# Nanobody designs against a Dokdonella DUF2384 domain-containing protein

Target, a DUF2384 domain-containing protein from Dokdonella: MSSVPHIAEVLALPDIHTDGDLVEAIAEGLPSATVRRLEGYGFAAAEIFSVVGPERTLRRRIGEKSPLTSREADGLVRMARIAALADDVFGDREKALRWLRKPKQHLLPGHRDTRPIDLVATEHGARLVENRLRQIQYGVFA

Starting nanobody, numbered sequentially along the chain: QVQLQESGGGLVQAGGSLRLSCAASGNISSIGRMGWYRQAPGKEREFVAAIFRSGRIRYADSVKGRFTISRDNAKNTVYLQMNSLKPEDTAVYYCASYAYTYWGQGTQVTVSS

The predicted pose of the binder on its target:
């Protein structure tokens, strides 16, 4: 089942329905103001900058109304994907954000305390977070 | 750096047709997907249609089958052909360039019964 409708809802992108739409929109450039949707979701500025790009760069793009780069857009979409999944798993946004910020044992192999939100900065790290969320969703862990 | 100018609005009887145009100027080589939104009195602005640079198209359910969006890259113009118009299609129609967050000034469409 595609996660794109949920990503598009988080990012308020009503013309994005499918993976193909999202791929093309990223390649053409997402509006830099879309970053503010992550703030509206409840992510802290430092969390957004860690995943999407440096504060100075993002502030400049927003002021100039210039689009995000593909790398920045990938980070933005990754955060939205994790947010949408966490919302679905916990049914409560504040619980989702607290879970993402609370250190977990063995989330990153070989590490004892890793915050899920810190792993979202890379695609591989985000997949570890997604796997843990799906395990919770299907009753394996809490 | 992109400027958008809508045209083609007007008054039309229900069941009739109109063709809206949106001419883009400025740094046109950077224009990605473009589209149309509309806003009726007392309502929020709503999505109507979008067309990507590749030609991929998306429509709102309320207009699917009646409206057709198209793009003439040589003229840097996007069109919205509106057929089988209904009174509920009455609105100000806005052209948008999504990547750069540019909006036109809008063109009024009024459908009378």
């Amino acid at each position: 089942m595609s996660s794109v409708p949920h990503i598009a809802e988080v990012l308020a992108l009503p013309d994005i329905h499918t993976d193909g739409d999202l791929v093309e929109a990223i390649a053409e450039g997402l509006p830099s103001a879309t970053v503010r949707r992550l703030e509206g979701y409840g992510f802290a500025a430092a969390e957004i900058f860690s995943v999407v790009g440096p504060e100075r760069t993002l502030r400049r793009r927003i002021g100039e109304k210039s689009p995000l780069t593909s790398r920045e857009a990938d980070g933005l979409v990754r955060m939205a994907r994790i947010a949408a999944l966490a919302d679905d798993v916990f049914g409560d946004r504040e619980k989702a954000l607290r879970w993402l910020r609370k250190p977990k044992q063995h989330l990153l192999p070989g590490h004892r305390d890793t915050r899920p939100i810190d792993l979202v900065a890379t695609e591989h790290g985000a997949r570890l977070v997604e796997n843990r969320l799906r395990q919770i969703q299907y009753g394996v862990f809490a | 750096q992109v400027q958008l100018q809508e045209s083609g609005g007007g008054l039309v009887q229900a069941g009739g047709s109109l063709r809206l145009s949106c001419a883009a100027s400025g740094n046109i080589s950077s224009i990605g997907r473009m589209g149309w939104y509309r806003q009726a009195p007392g309502k929020e602005r709503e999505f109507v249609a979008a067309i990507f640079r590749s030609g991929r198209i998306r429509y709102a359910d309320s207009v699917k089958g009646r409206f057709t969006i198209s793009r003439d890259n040589a003229k840097n113009t996007v069109y919205l052909q509106m057929n089988s118009l209904k009174p509920e299609d009455t609105a100000v129609y806005y052209c948008a360039s999504y990547a750069y967050t540019y909006w036109g000034q809008g063109t009024q469409v009024t459908v009378s019964s």

All structures and binding outcomes here were predicted by computation, and none was measured experimentally.

## 1. Y98D

Y98D, in the binder's CDR3, ranked far worse than the starting design. Tyr98 had rested against the target's Asp15, and the variant could not be placed reliably on the target. Putting one carboxylate beside another probably introduced repulsion while also removing the ring's contact surface.

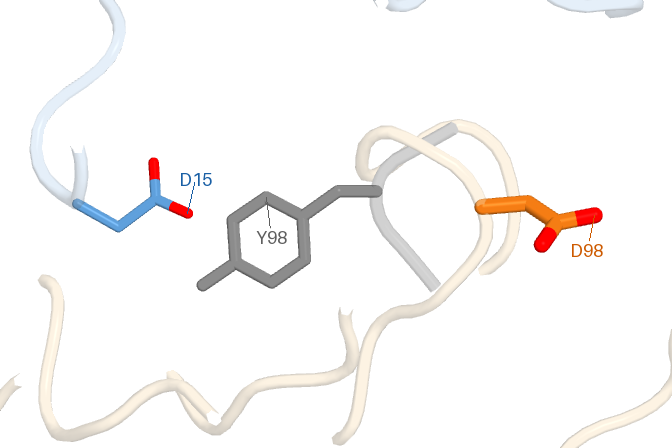
Y98D near target Asp15, overlaid on the earlier design's pose, with the old side chain gray, the new one orange and the target blue. Here and below, any dashes link polar atoms that lie close in one sampled model; the text counts only contacts that most of the models share.

## 2. F52L and R56L

The CDR2 pair F52L and R56L also ranked far worse, leaving the starting design as the current lead. Phe52 had covered target Ile16, Asp21, Glu24, Ala25 and Glu28, while Arg56 lay against Gly20 and formed salt bridges with Asp21 and Glu24. No dependable binding mode emerged. Leucine offers neither a broad ring nor a positive charge, so either substitution could have been responsible.

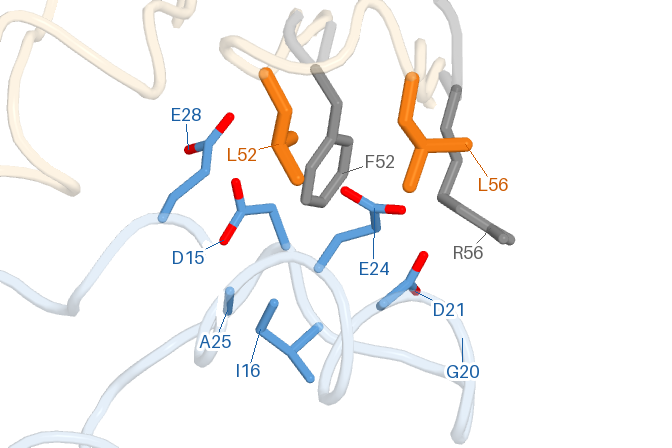
F52L and R56L with target Asp15, Ile16, Gly20, Asp21, Glu24, Ala25 and Glu28.

## 3. Y100R

With Y100R in CDR3, the design ranked worse than the current lead. Tyr100 had lain against target Ser66 and Pro67, whereas the arginine variant's position was uncertain. Aromatic rings stack well on proline, and a flexible, charged side chain was probably a poor replacement, especially near the target's Lys65.

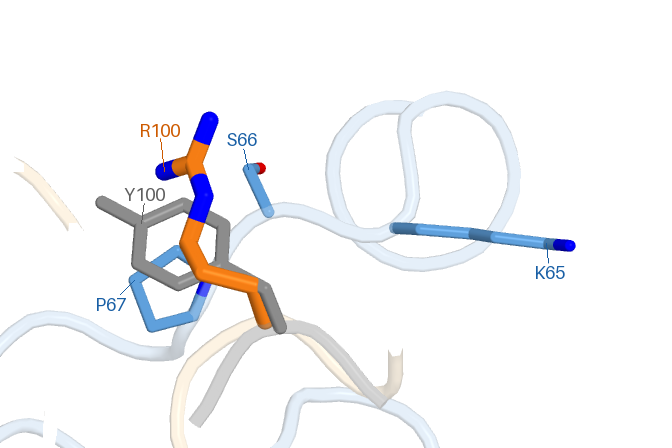
Y100R beside target Lys65, Ser66 and Pro67.

## 4. R58N

R58N, in CDR2, ranked better and became the current lead. Arg58 had contacted target His17 and formed a salt bridge with Asp21. Asn58 kept the His17 contact and hydrogen-bonded to both Asp21 and the backbone of Asp15. A short amide seemed to fit this spot better than a long cation, even at the cost of a salt bridge.

Nearby, binder Arg56 gained a hydrogen bond to Thr18 but packed less against Asp21. Binder Arg53 settled against Glu28, while Ala50 and Phe52 lost their contacts with target Asp15 and Glu28, respectively.

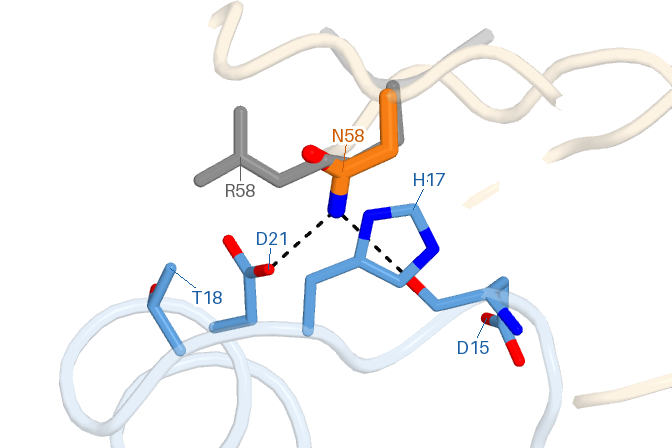
R58N among target Asp15, His17, Thr18 and Asp21.

## 5. G32D and S54K

Combining G32D in CDR1 with S54K in CDR2 gave a design that ranked worse than the current lead. Asp32 pressed against target Glu28, which glycine had only grazed, bringing like charges together. Lys54 gave up serine's hydrogen bond to target Glu24 and hardly engaged either glutamate, and binder Arg56 lost its salt bridge with Glu24. Either substitution could have been the costly one, but the added positive charge did not yield a new salt bridge.

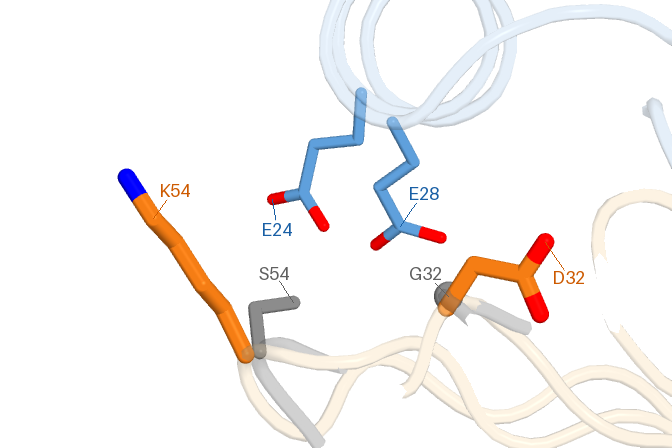
S54K and G32D near target Glu24 and Glu28.

## 6. R33Q

The CDR1 substitution R33Q ranked far worse. In the starting design, Arg33 had formed a salt bridge with target Asp15 and a backbone hydrogen bond to Glu28. With glutamine, the complex had no well-defined arrangement. An amide can still hydrogen-bond, so the loss suggested that arginine's charge or reach mattered here.

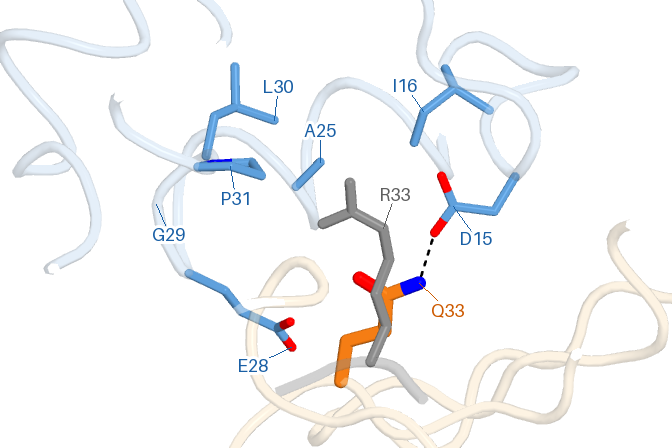
R33Q with target Asp15, Ile16, Ala25, Glu28, Gly29, Leu30 and Pro31.

## 7. G32N and S54I

G32N in CDR1 and S54I in CDR2 together ranked far worse than the current lead, and the binder's placement became unreliable. Isoleucine could not reproduce Ser54's hydrogen bond to target Glu24. Asparagine added bulk where Gly32 had just brushed target Glu28, and may also have constrained the loop. As in design 5, the two effects could not be separated.

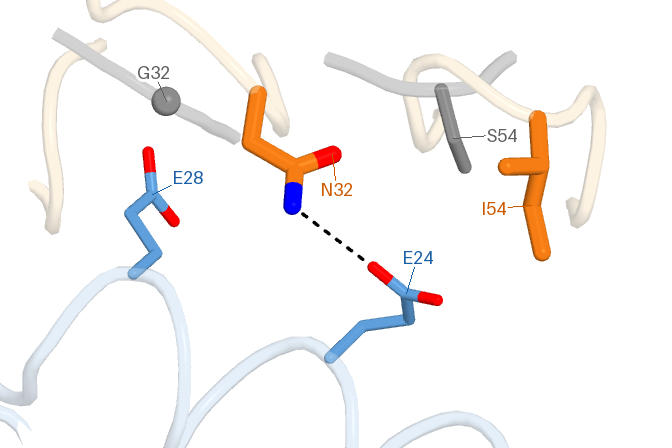
G32N and S54I beside target Glu24 and Glu28.

## 8. N58A

Trimming the CDR2 asparagine with N58A produced a design that ranked far worse. Ala58 made only glancing contact with target Asp15, losing the hydrogen bonds to Asp21 and the Asp15 backbone along with the His17 contact. This suggested that the gain in design 4 came from asparagine's own interactions, beyond simply removing a bulky arginine.

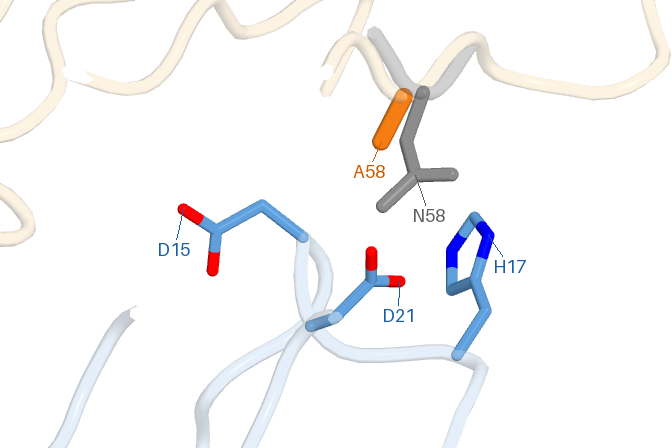
N58A with target Asp15, His17 and Asp21.

## 9. Y98I and T101G

Y98I and T101G, both in CDR3, ranked better, and this design became the current lead with Asn58 retained. Tyr98 had by then only skimmed target Pro31, whereas Ile98 sat against Asp15, uncharged unlike the aspartate of design 1. Gly101 largely gave up threonine's contact with target Lys65.

Binder Arg33 traded its packing against Asp15 for contact with Ala25 and Glu28, and added a salt bridge to Glu28. Binder Phe52 lost touch with Ala25, and Arg53 lost its backbone hydrogen bond to Glu28. The shift around Arg33 may explain the gain, but neither substitution was tried alone.

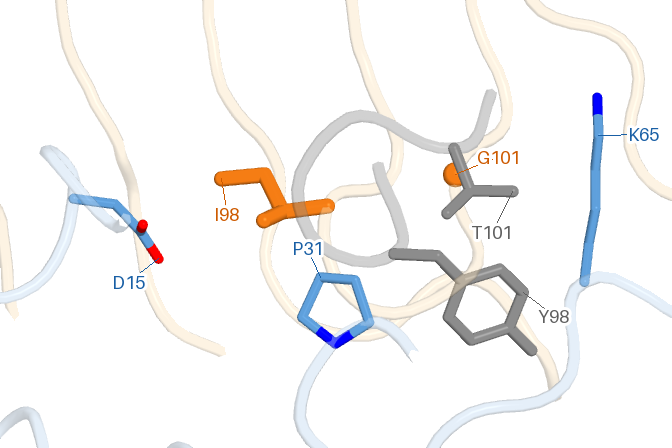
Y98I and T101G with target Asp15, Pro31 and Lys65.

## 10. F52I and Y100D

Pairing F52I in CDR2 with Y100D in CDR3 ranked far worse than the current lead. Phe52 had contacted target Ile16, Asp21 and Glu24, and Tyr100 had rested on Pro67. Without these rings, no trustworthy pose was found. Branched isoleucine and small, charged aspartate both lack a flat face, though their separate costs remained unknown.

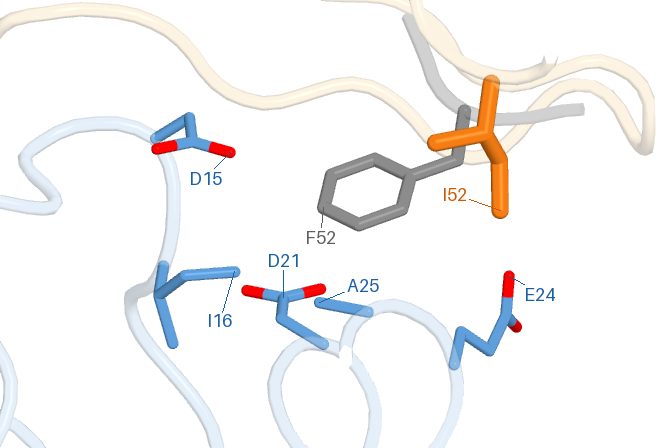
F52I overlaid on the earlier design's pose, with target Asp15, Ile16, Asp21, Glu24 and Ala25.

## 11. R56K

R56K in CDR2 ranked about level with the current lead and was not carried forward. Lys56 preserved the hydrogen bond to target Thr18 and the salt bridge with Asp21, but lost arginine's interactions with Gly20 and Glu24. Elsewhere, binder Arg53 exchanged its Glu28 salt bridge for packing and a backbone hydrogen bond. A cation reaching Thr18 and Asp21 appeared to be sufficient at position 56.

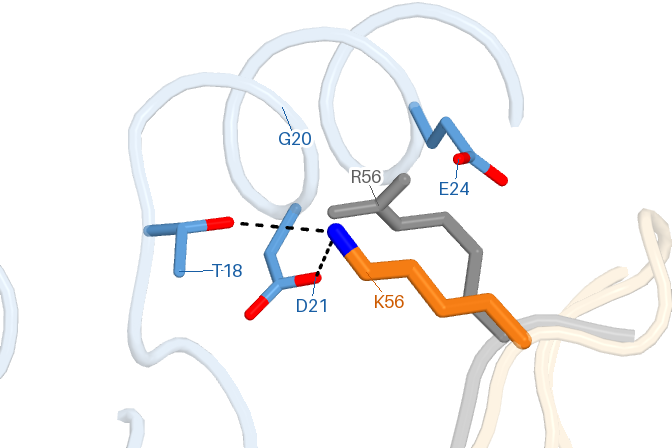
R56K among target Thr18, Gly20, Asp21 and Glu24.

## 12. F52Y and N58Y

The design carrying F52Y and N58Y in CDR2 ranked far worse, and its position on the target was unresolved. The first substitution added a hydroxyl to the ring lying against target Ile16, Asp21 and Glu24. The second put a large ring in place of the amide that bonded to target Asp21 and the Asp15 backbone. Crowding was plausible at either site.

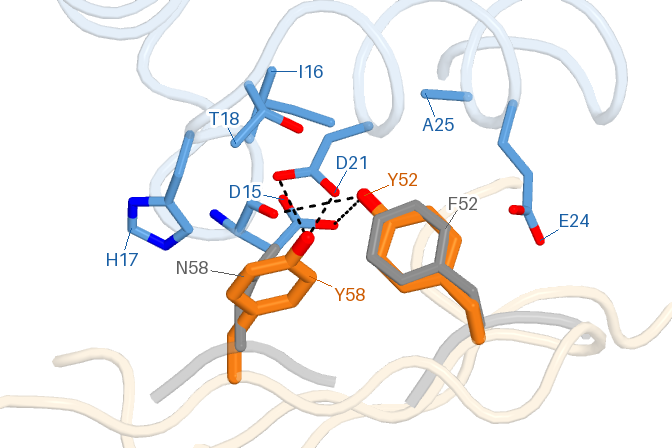
F52Y and N58Y with target Asp15, Ile16, His17, Thr18, Asp21, Glu24 and Ala25.

## 13. A99V

A99V in CDR3 left the ranking essentially unchanged, so the current lead stayed. Ala99 had touched target Glu28, and valine extended that contact to Gly29 and Pro67. Binder Tyr102 also met Lys65, while Arg53 swapped its Glu28 salt bridge for a backbone hydrogen bond. There was room for a larger nonpolar group, but no net predicted benefit.

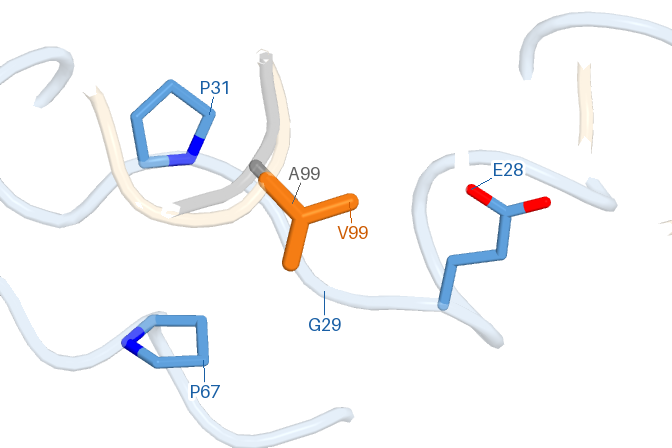
A99V beside target Glu28, Gly29, Pro31 and Pro67.

## 14. F52Y

On its own, F52Y ranked worse than the current lead. The CDR2 ring kept target Glu24 but shifted from Ile16 and Asp21 toward Ala25 and Glu28. Binder Arg33 and Ala99 no longer packed against Glu28, and Arg53 exchanged its salt bridge there for a backbone hydrogen bond. The hydroxyl probably fitted poorly where phenylalanine had met hydrophobic Ile16. The setback was smaller than in design 12, implying that N58Y had added harm there.

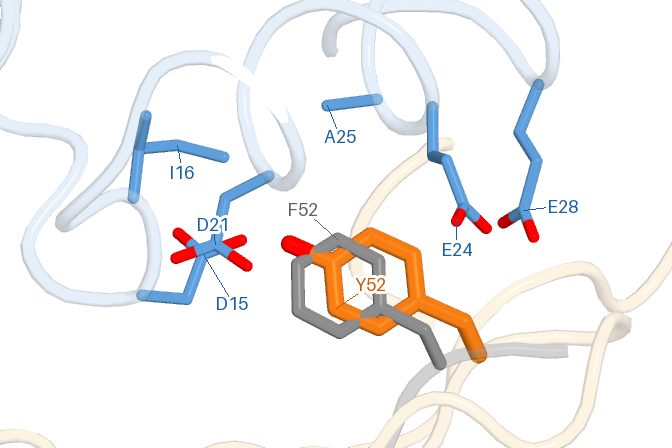
F52Y with target Asp15, Ile16, Asp21, Glu24, Ala25 and Glu28.

## 15. I57A and A99V

Together, I57A in CDR2 and A99V in CDR3 ranked on a par with the current lead and were not kept. Neither isoleucine nor alanine at position 57 made lasting contact with the target, and Val99 again reached target Glu28, Gly29 and Pro67. Small gains and losses appeared elsewhere, including loss of binder Arg56's hydrogen bond to Thr18. Since A99V alone had also been neutral, the Ile57 side chain seemed to matter little.

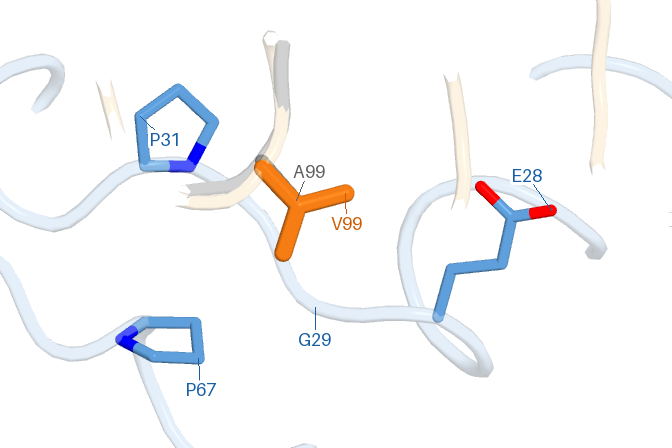
A99V with target Glu28, Gly29, Pro31 and Pro67.

## 16. Y100F

The ranking held about steady with Y100F in CDR3, and the current lead was retained. Phe100 lay against target Pro67 as tyrosine had, and binder Tyr102 picked up contact with Lys65. Set beside Y100R, this suggested that the ring was the useful feature and the hydroxyl was dispensable.

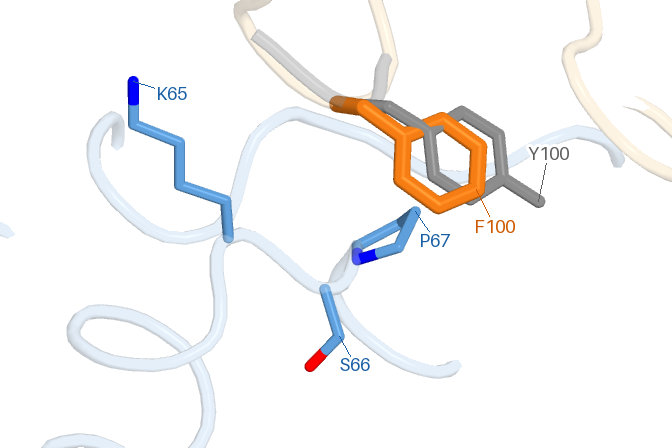
Y100F beside target Lys65, Ser66 and Pro67.

## 17. R33M

R33M in CDR1 ranked far worse than the current lead. Arg33 had formed salt bridges with target Asp15 and Glu28, contacted Ala25, and made hydrogen bonds involving backbone at Glu28 and Gly29. The methionine variant had no convincing binding mode. Neither a long nonpolar chain nor the earlier polar glutamine could stand in, which pointed to the charged guanidinium group as the key feature.

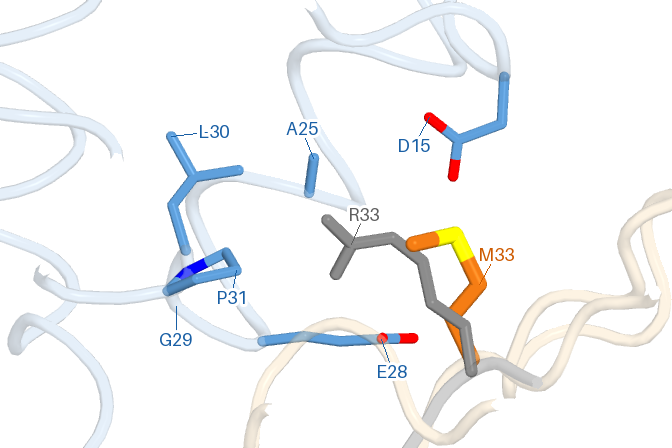
R33M with target Asp15, Ala25, Glu28, Gly29, Leu30 and Pro31.

## The best design and what the target favors

Design 9, carrying R58N, Y98I and T101G, was the best overall. It ranked far better than the start, although its predicted interface was only moderately confident.

Final sequence: QVQLQESGGGLVQAGGSLRLSCAASGNISSIGRMGWYRQAPGKEREFVAAIFRSGRINYADSVKGRFTISRDNAKNTVYLQMNSLKPEDTAVYYCASIAYGYWGQGTQVTVSS

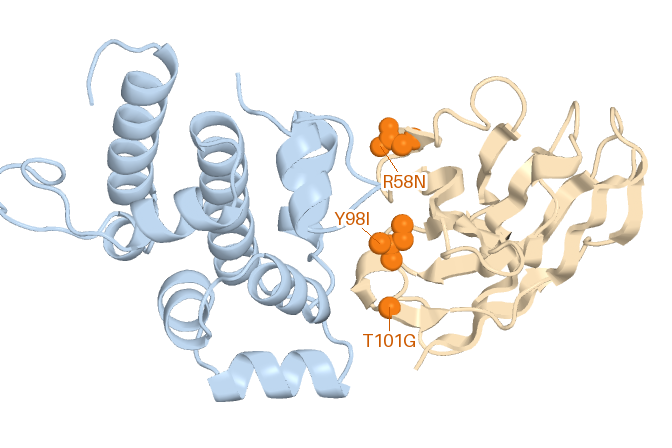
The final complex, with the target pale blue, the binder pale orange and side chains differing from the start as orange spheres.

The modelled site was largely acidic, spanning the target's Pro14–Thr18 loop and the helical stretch from Gly20 to Glu28, with Pro67 also contributing. The predictions favored well-placed cations: arginine at binder position 33 between Asp15 and Glu28, and arginine or lysine at 56 reaching Thr18 and Asp21. Positive charge was not best everywhere, however. At 58, asparagine's hydrogen bonds were preferred over arginine's salt bridge.

The predictions also favored phenylalanine at binder position 52, against target Ile16 and the helix, and tyrosine or phenylalanine at 100, against Pro67. Ile98 and Gly101 were favored as a pair. Position 99 accepted alanine or valine, and 57 tolerated alanine. Gly32 and Ser54 were best left in place, though they were only changed together. Binder Arg53 and framework Phe47 contacted target Glu28 and Pro14–Asp15, respectively, but were never varied.

The changes to avoid, by these predictions, were a neutral residue at binder position 33, aspartate at 98 beside target Asp15, alanine or probably tyrosine at 58, tyrosine at 52 and arginine at 100. Aliphatic residues at 52 were also suspect, though they appeared only alongside other substitutions.